Scientist: The target is a bacterial peptidase C39-like domain-containing protein: MKPKISFSRVKQLTGSYCGPAVMQMLASSLGVSVYQETLVDACEARKTVMKEGISLIDLAKGLRKLNPDLIVWAKMDSKIEDIKEMLDFGYPVAVDWQGIFTEDEYGDEIWNRSDKLVSWWGKQMGEPVSVGEQGHYCIAVEINTNKGYLRFADPYGHYAGKDRFVALWEFEERWWDDRIDKDEKGKKKYVLENRLMFVVTKKGDKTPKKLGMVEV

The starting design is a 67-residue minibinder: MTPLRRFVERHGLDVDADELRARIERADGIADQEERNRARVAVRNDLLELFGGDPYLLSEAMRAYRA

In silico complex, binder last:
């Protein structure tokens, strides 16, 4: 019998708050309350979040400041099977991908639009034609390889509070993002985060390590 | 005139919008997923340099490219 995955589904506060919202949801799966604005402050990201979002590295630092019993585990260059294995152990799995959006619900100028991007599953479920994409965090709650879909808890706008479905092939195509870092001279540069997945556990839970994940 | 050309002209950028579009499309056309994503990030870094390190202008450029 597979463990149940249970957590509070929340809506991100602004278009750049998918990281804080995902951490709030992951912490809730452990019975821990985390508020998005408090996490932004703990990440020391108040001045930059509206333009840059928050990287996983900074989210993990902020989360640890708020609750040192919470550990963030990550894996890059992951496979769908890695997500499925963690789900089977009862862990909700966050991913960093080029998200598909049907409306600009927050009026942010930092996200891309593309009239050509339409999720196959979105069409089957009657979703509007996608009008944009950008780097985005969502929580995977189901992988169905036989039917070819991934089910998300997506904190963005009208998706929040109900799960959405994306074709696995489309998710795999979009399973990348970047983060802003600094080079040796202190200049900003983008660094690829390819096929990134992450989970949150209580201190002492080593299951993610046994499954190939690294503490952030 | 495409939205990307208007963006380049509006901001006075010293770049050919058609060449920029071709670079983006070349990266998107790479068959290997990891190599494709590395090429995409390389283009983003070239654009970031062009914009003086302003990631907001990069977001606007990608919006104009996709429009």

Where do they meet?

Colleague: Binder helix 3 lies across target strands carrying Trp176, Tyr190 and Leu192, with salt bridges to the target's Glu173, Asp178 and Lys187. Helix 4 also reaches Tyr190, along with target Ile180 and Glu133. All structures and outcomes here are computed, and none is confirmed by experiment.

Scientist: Does the first trial, p.Gln33Pro + p.Val41Arg, make the binder less effective?

Colleague: Yes, predicted binding is far weaker. In helix 3, Gln33 hydrogen-bonds to target Asn194 and Arg195, while Val41 rests against target Tyr190 and Leu192. The variant cannot be placed reliably. A long, charged arginine may suit that hydrophobic patch poorly, but this trial cannot separate the mutations. The start remains the incumbent, our best so far.

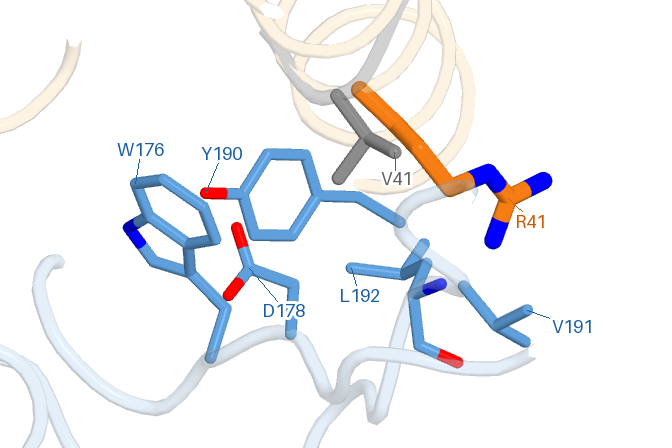
Binder p.Val41Arg overlaid on the earlier pose near target Trp176, Tyr190 and Leu192, with the old side chain gray, the new one orange and target residues blue. Throughout, dashed lines are the polar contacts of just the one model drawn; some don't hold up in repeat predictions, and the text doesn't count them.

Scientist: How does p.Asn45Asp stack up against the incumbent?

Colleague: Behind it, in the prediction. Binder Asn45 lies against target Tyr190 and hydrogen-bonds to its backbone. Aspartate keeps the bond but leans on target Lys189 instead. Binder Val41 gains some packing, apparently too little to compensate.

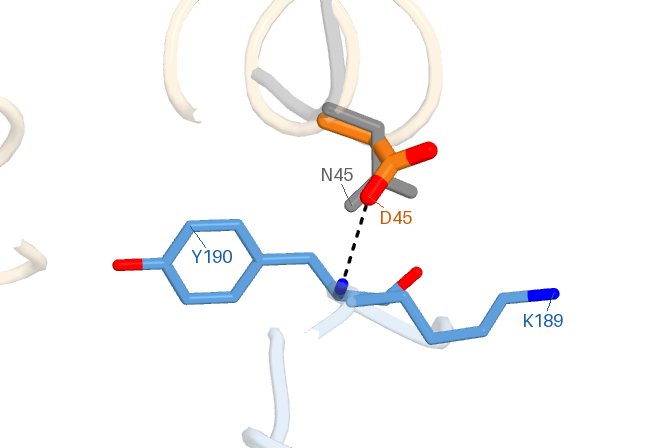
Binder p.Asn45Asp beside target Lys189 and Tyr190.

Scientist: Rank p.Arg40Met against the incumbent: which binds more strongly?

Colleague: The incumbent, by a wide computed margin. Arg40, in binder helix 3, lies against target Trp176; with methionine, no dependable binding arrangement emerges. Hydrophobicity alone seems a poor substitute for a positive side chain beside that ring.

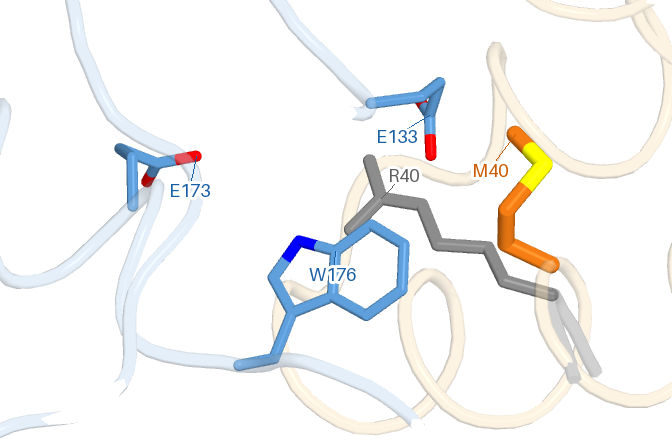
Binder p.Arg40Met with target Glu133, Glu173 and Trp176.

Scientist: Were the binder to carry p.Pro55Thr, how would it fare?

Colleague: Far better, the prediction says, so this becomes the incumbent. Pro55, in binder helix 4, sits against target Ile180, whereas threonine only grazes target Glu52, Ile180, Lys188 and Tyr190. Those contacts don't explain the gain; perhaps removing proline's rigid ring lets the helix settle differently.

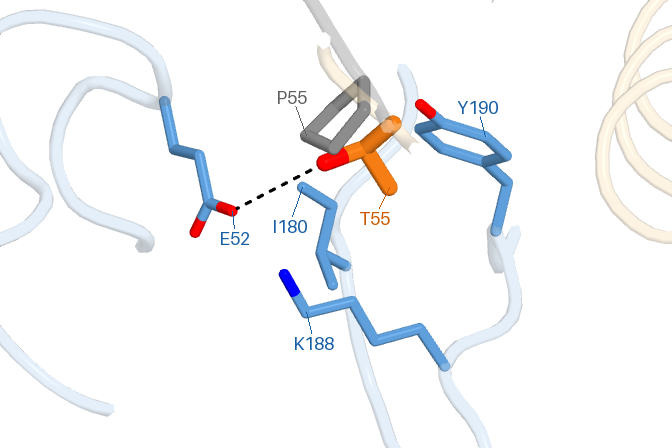
Binder p.Pro55Thr among target Glu52, Ile180, Lys188 and Tyr190.

Scientist: What verdict would you give p.Arg36Tyr + p.Asn45Met?

Colleague: Very unfavourable; expected binding falls sharply. Tyrosine cannot reproduce binder Arg36's salt bridge to target Glu173, and methionine lacks Asn45's amide for bonding to the target's Tyr190 backbone. The variant's placement is uncertain, and either loss could be responsible.

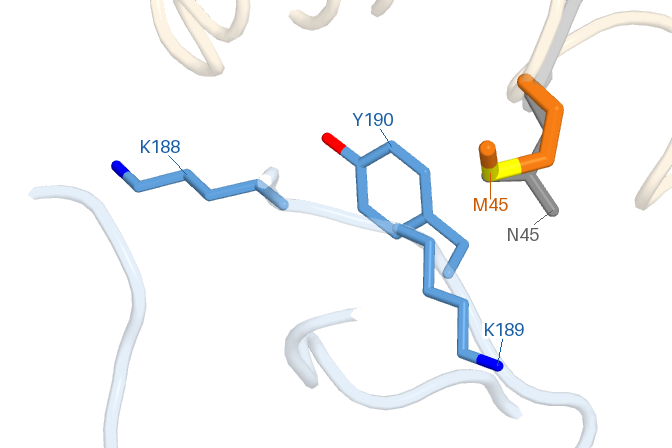
Binder p.Asn45Met overlaid on the earlier pose beside target Lys188, Lys189 and Tyr190.

Scientist: Does p.Glu34Asp + p.Tyr56Glu render the binder less effective?

Colleague: No, it is predicted to be more effective, and both mutations carry forward. Binder Glu34 sits near the similarly charged target Asp77; the shorter aspartate hydrogen-bonds to target Asn194 and pairs with Arg195, while binder Gln33 loses its bonds to both. In helix 4, Glu56 keeps tyrosine's packing against target Lys51 and adds a salt bridge. Either new charge pair might help.

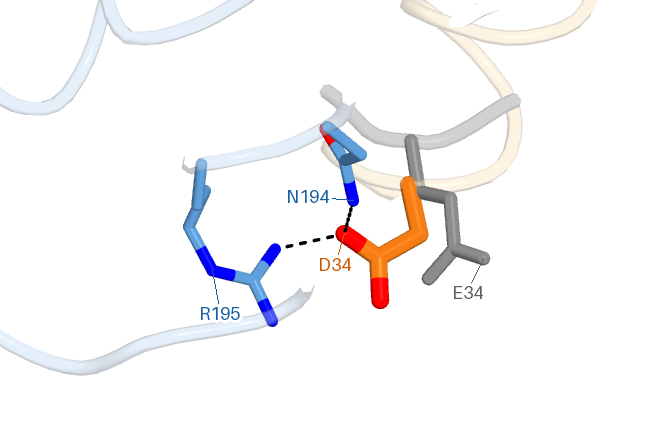
Binder p.Glu34Asp with target Asn194 and Arg195.

Scientist: How does p.Asp34Glu + p.Gly53Asn compare with that incumbent?

Colleague: Roughly level as modelled, so neither is kept. Binder residue 34 gives up target Asn194 and Arg195 and sits near Asp77. In the binder's loop, Gly53 merely brushes target Lys188, while asparagine rests against it and bonds to its backbone. The effects may cancel, or both may be small.

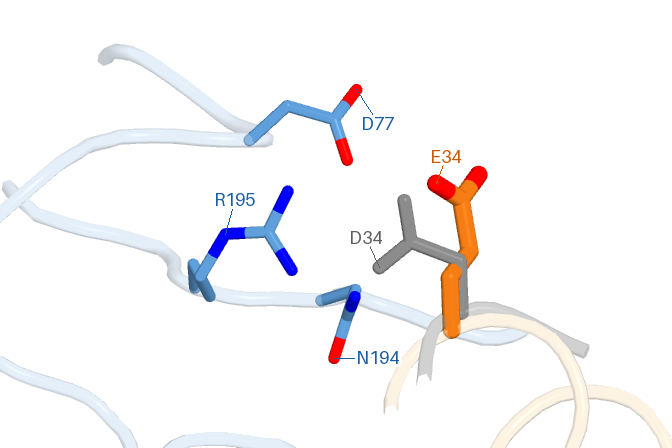
Binder p.Asp34Glu near target Asp77, Asn194 and Arg195.

Scientist: Which binds more strongly, p.Gln33Pro alone or the incumbent?

Colleague: Neither; their predictions look equivalent. Binder Gln33 now hydrogen-bonds to the backbone of target Glu172, and proline makes no lasting contact. That tolerance points toward Arg41 as the first trial's problem, although the surrounding design has changed.

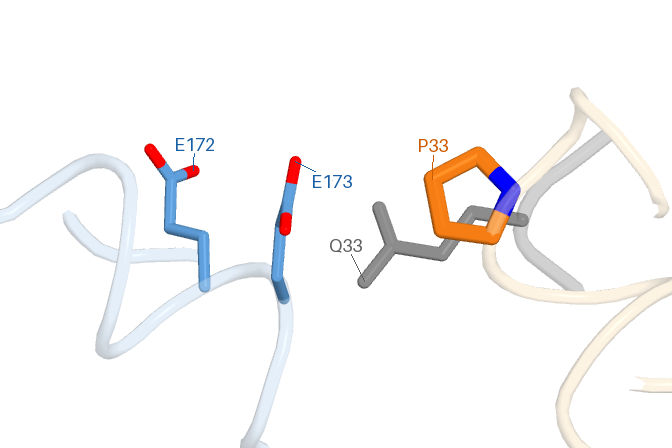
Binder p.Gln33Pro beside target Glu172 and Glu173.

Scientist: How would the binder fare with p.Arg40Glu?

Colleague: Worse than the incumbent, by prediction. Binder Arg40 here pairs with target Glu173 as well as touching Trp176. Glutamate holds neither, the binder shifts, and its Glu56 loses packing against target Lys51. Together with the methionine result, this suggests position 40 needs arginine's positive charge and reach.

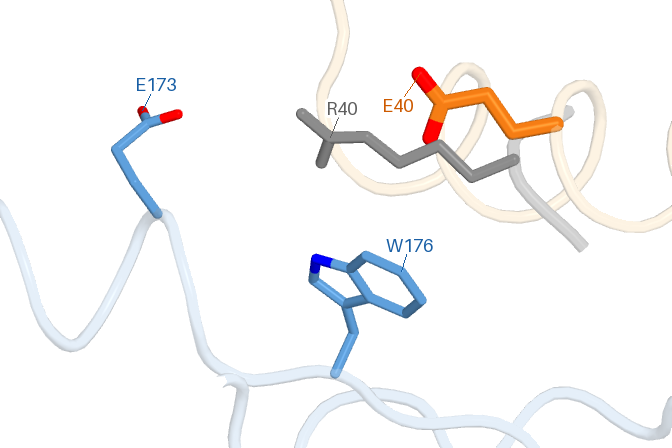
Binder p.Arg40Glu with target Glu173 and Trp176.

Scientist: What is your verdict on p.Gln33Ala?

Colleague: Neutral; computed binding is flat, and the incumbent stays. Alanine drops the bond to target Glu172's backbone and forms nothing persistent in its place. As with proline, that bond looks dispensable.

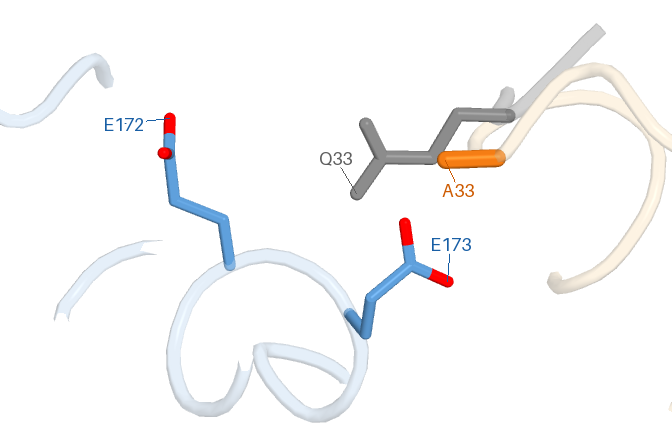
Binder p.Gln33Ala beside target Glu172 and Glu173.

Scientist: Does p.Arg66Tyr weaken binding?

Colleague: No, predicted binding is about equal. In the incumbent's helix 4, Arg66 only skims target Asp115. Tyrosine lies along target Val131, Gly132 and Glu133, hydrogen-bonding to the last. Binder Arg44 also pairs with Glu133, but binder Asp28 comes near that same negative charge, possibly offsetting the gains. Arginine stays.

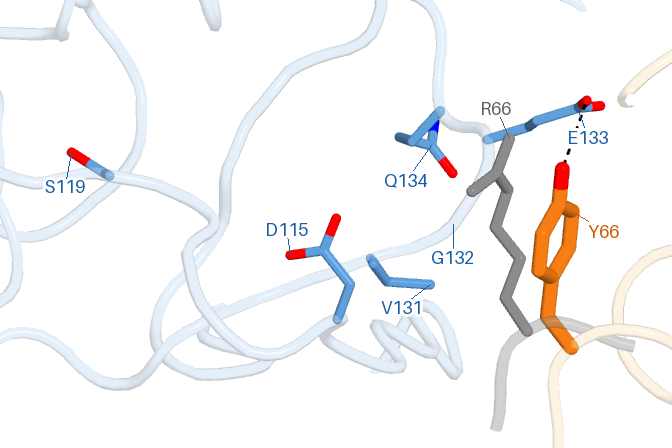
Binder p.Arg66Tyr near target Asp115, Val131, Gly132 and Glu133.

Scientist: How does p.Arg63Met stack up?

Colleague: About level with the incumbent in the prediction, and it isn't adopted. Arg63, also in binder helix 4, has no consistent partner, while methionine meets target Ile110. That added hydrophobic contact seems to contribute little.

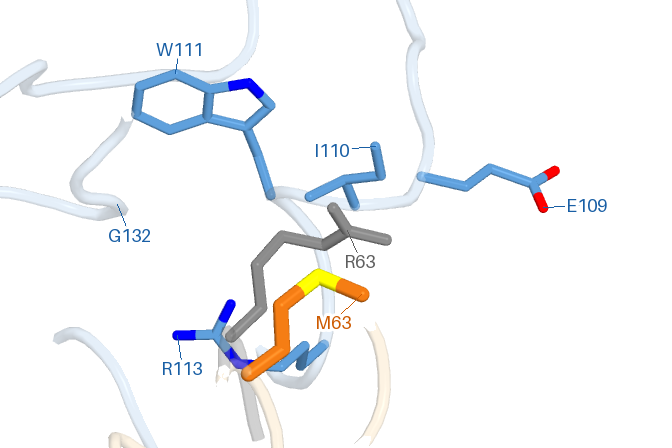
Binder p.Arg63Met near target Glu109, Ile110 and Trp111.

Scientist: Rank p.Leu58Tyr against the incumbent.

Colleague: The incumbent is expected to bind more strongly. At this helix 4 position, leucine and tyrosine both press against target Tyr190, so the contacts alone give no explanation. The larger, more polar ring may fit less comfortably.

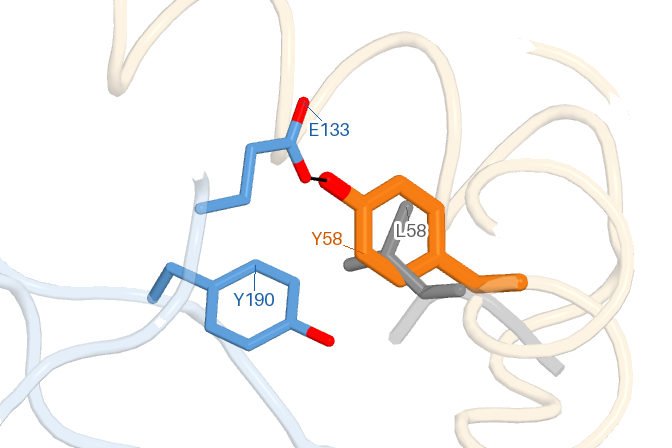
Binder p.Leu58Tyr with target Glu133 and Tyr190.

Scientist: And were the binder to carry p.Leu58Val?

Colleague: It is predicted to fare better, and becomes the incumbent. Valine retains leucine's contact with target Tyr190, and binder Thr55 now settles against that residue too. A smaller side chain plausibly lets helix 4 fit more snugly, consistent with tyrosine faring worse.

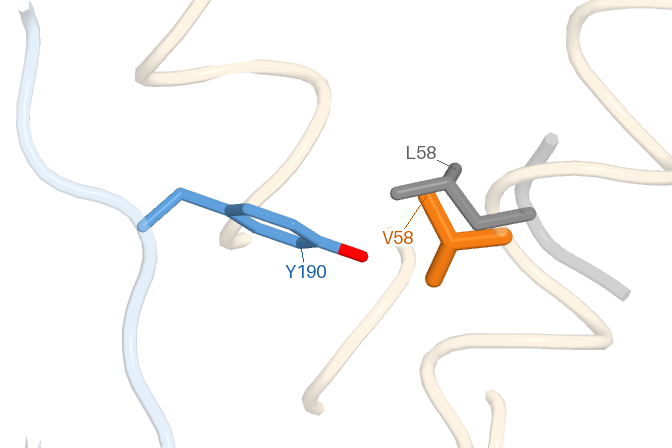
Binder p.Leu58Val beside target Tyr190.

Scientist: What verdict does p.Asp34Trp get?

Colleague: Neutral; modelled binding hardly moves, so aspartate stays. Binder Asp34 bonds to target Asn194 and Arg195 but also lies near the negative Asp77. Tryptophan only brushes Asp77 and Asn194. Meanwhile, binder Gln33 regains its bond to Arg195, and binder Arg40 loses its bridge to target Glu173. This tolerance hints that Glu56 mattered more in the earlier pair, though no trial isolates it.

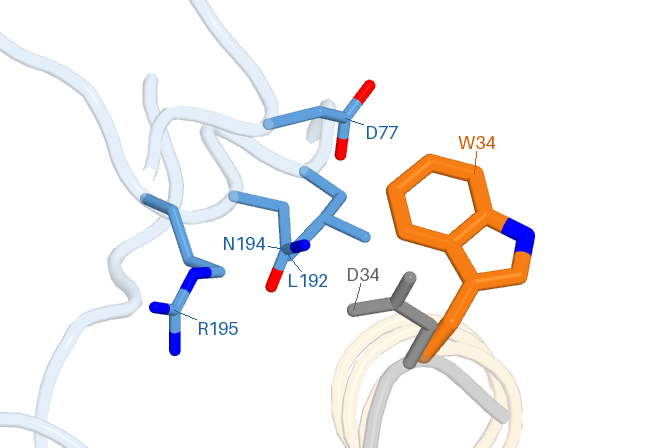
Binder p.Asp34Trp among target Asp77, Leu192, Asn194 and Arg195.

Scientist: Does p.Asn45Asp make this incumbent less effective?

Colleague: Yes, predicted binding drops again. Aspartate keeps the backbone bond but trades packing against target Tyr190 for Lys189, and binder Thr55 loses its hold on Tyr190 too. In both backgrounds, the neutral amide seems better at preserving the fit there.

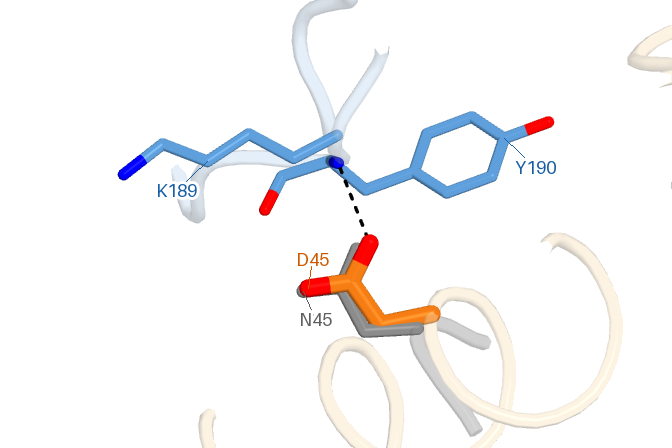
Binder p.Asn45Asp with target Lys189 and Tyr190.

Scientist: Which design is best overall?

Colleague: The one carrying p.Glu34Asp + p.Pro55Thr + p.Tyr56Glu + p.Leu58Val. Its interface is confidently modelled, and its predicted binding is far better than the start's: MTPLRRFVERHGLDVDADELRARIERADGIADQDERNRARVAVRNDLLELFGGDTELVSEAMRAYRA

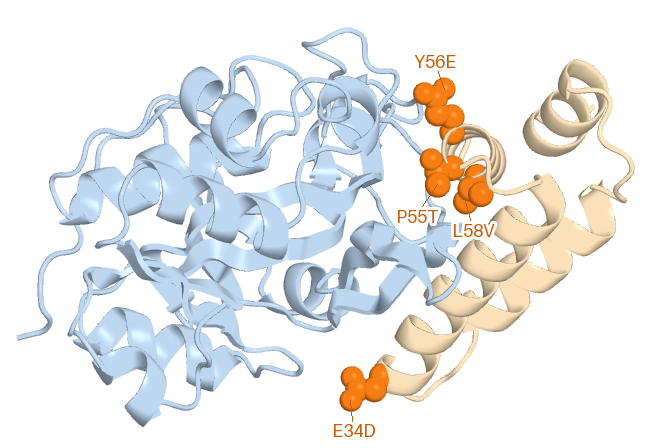
The final complex, with the target pale blue, the binder pale orange and side chains that differ from the start as orange spheres.

Scientist: So what does this target want from a binder?

Colleague: The predictions favour a helix covering target Trp176, Tyr190 and Leu192, with hydrophobic binder Val41 and Leu48 supplying packing and the neutral amides of Asn37 and Asn45 supplying hydrogen bonds. Binder Arg36, Arg40 and Arg44 complement the target's acidic Glu173 and Asp178. On helix 4, they favour threonine over proline at 55, compact valine at 58 and probably glutamate at 56, facing target Lys51.

Binder positions 33, 34, 63 and 66 tolerate the substitutions tried. The predictions argue against replacing Arg40, putting aspartate at 45 or adding bulk at 58. Less certainly, since the evidence comes from paired mutations, they also discourage arginine at 41 and losing Arg36 and Asn45 together.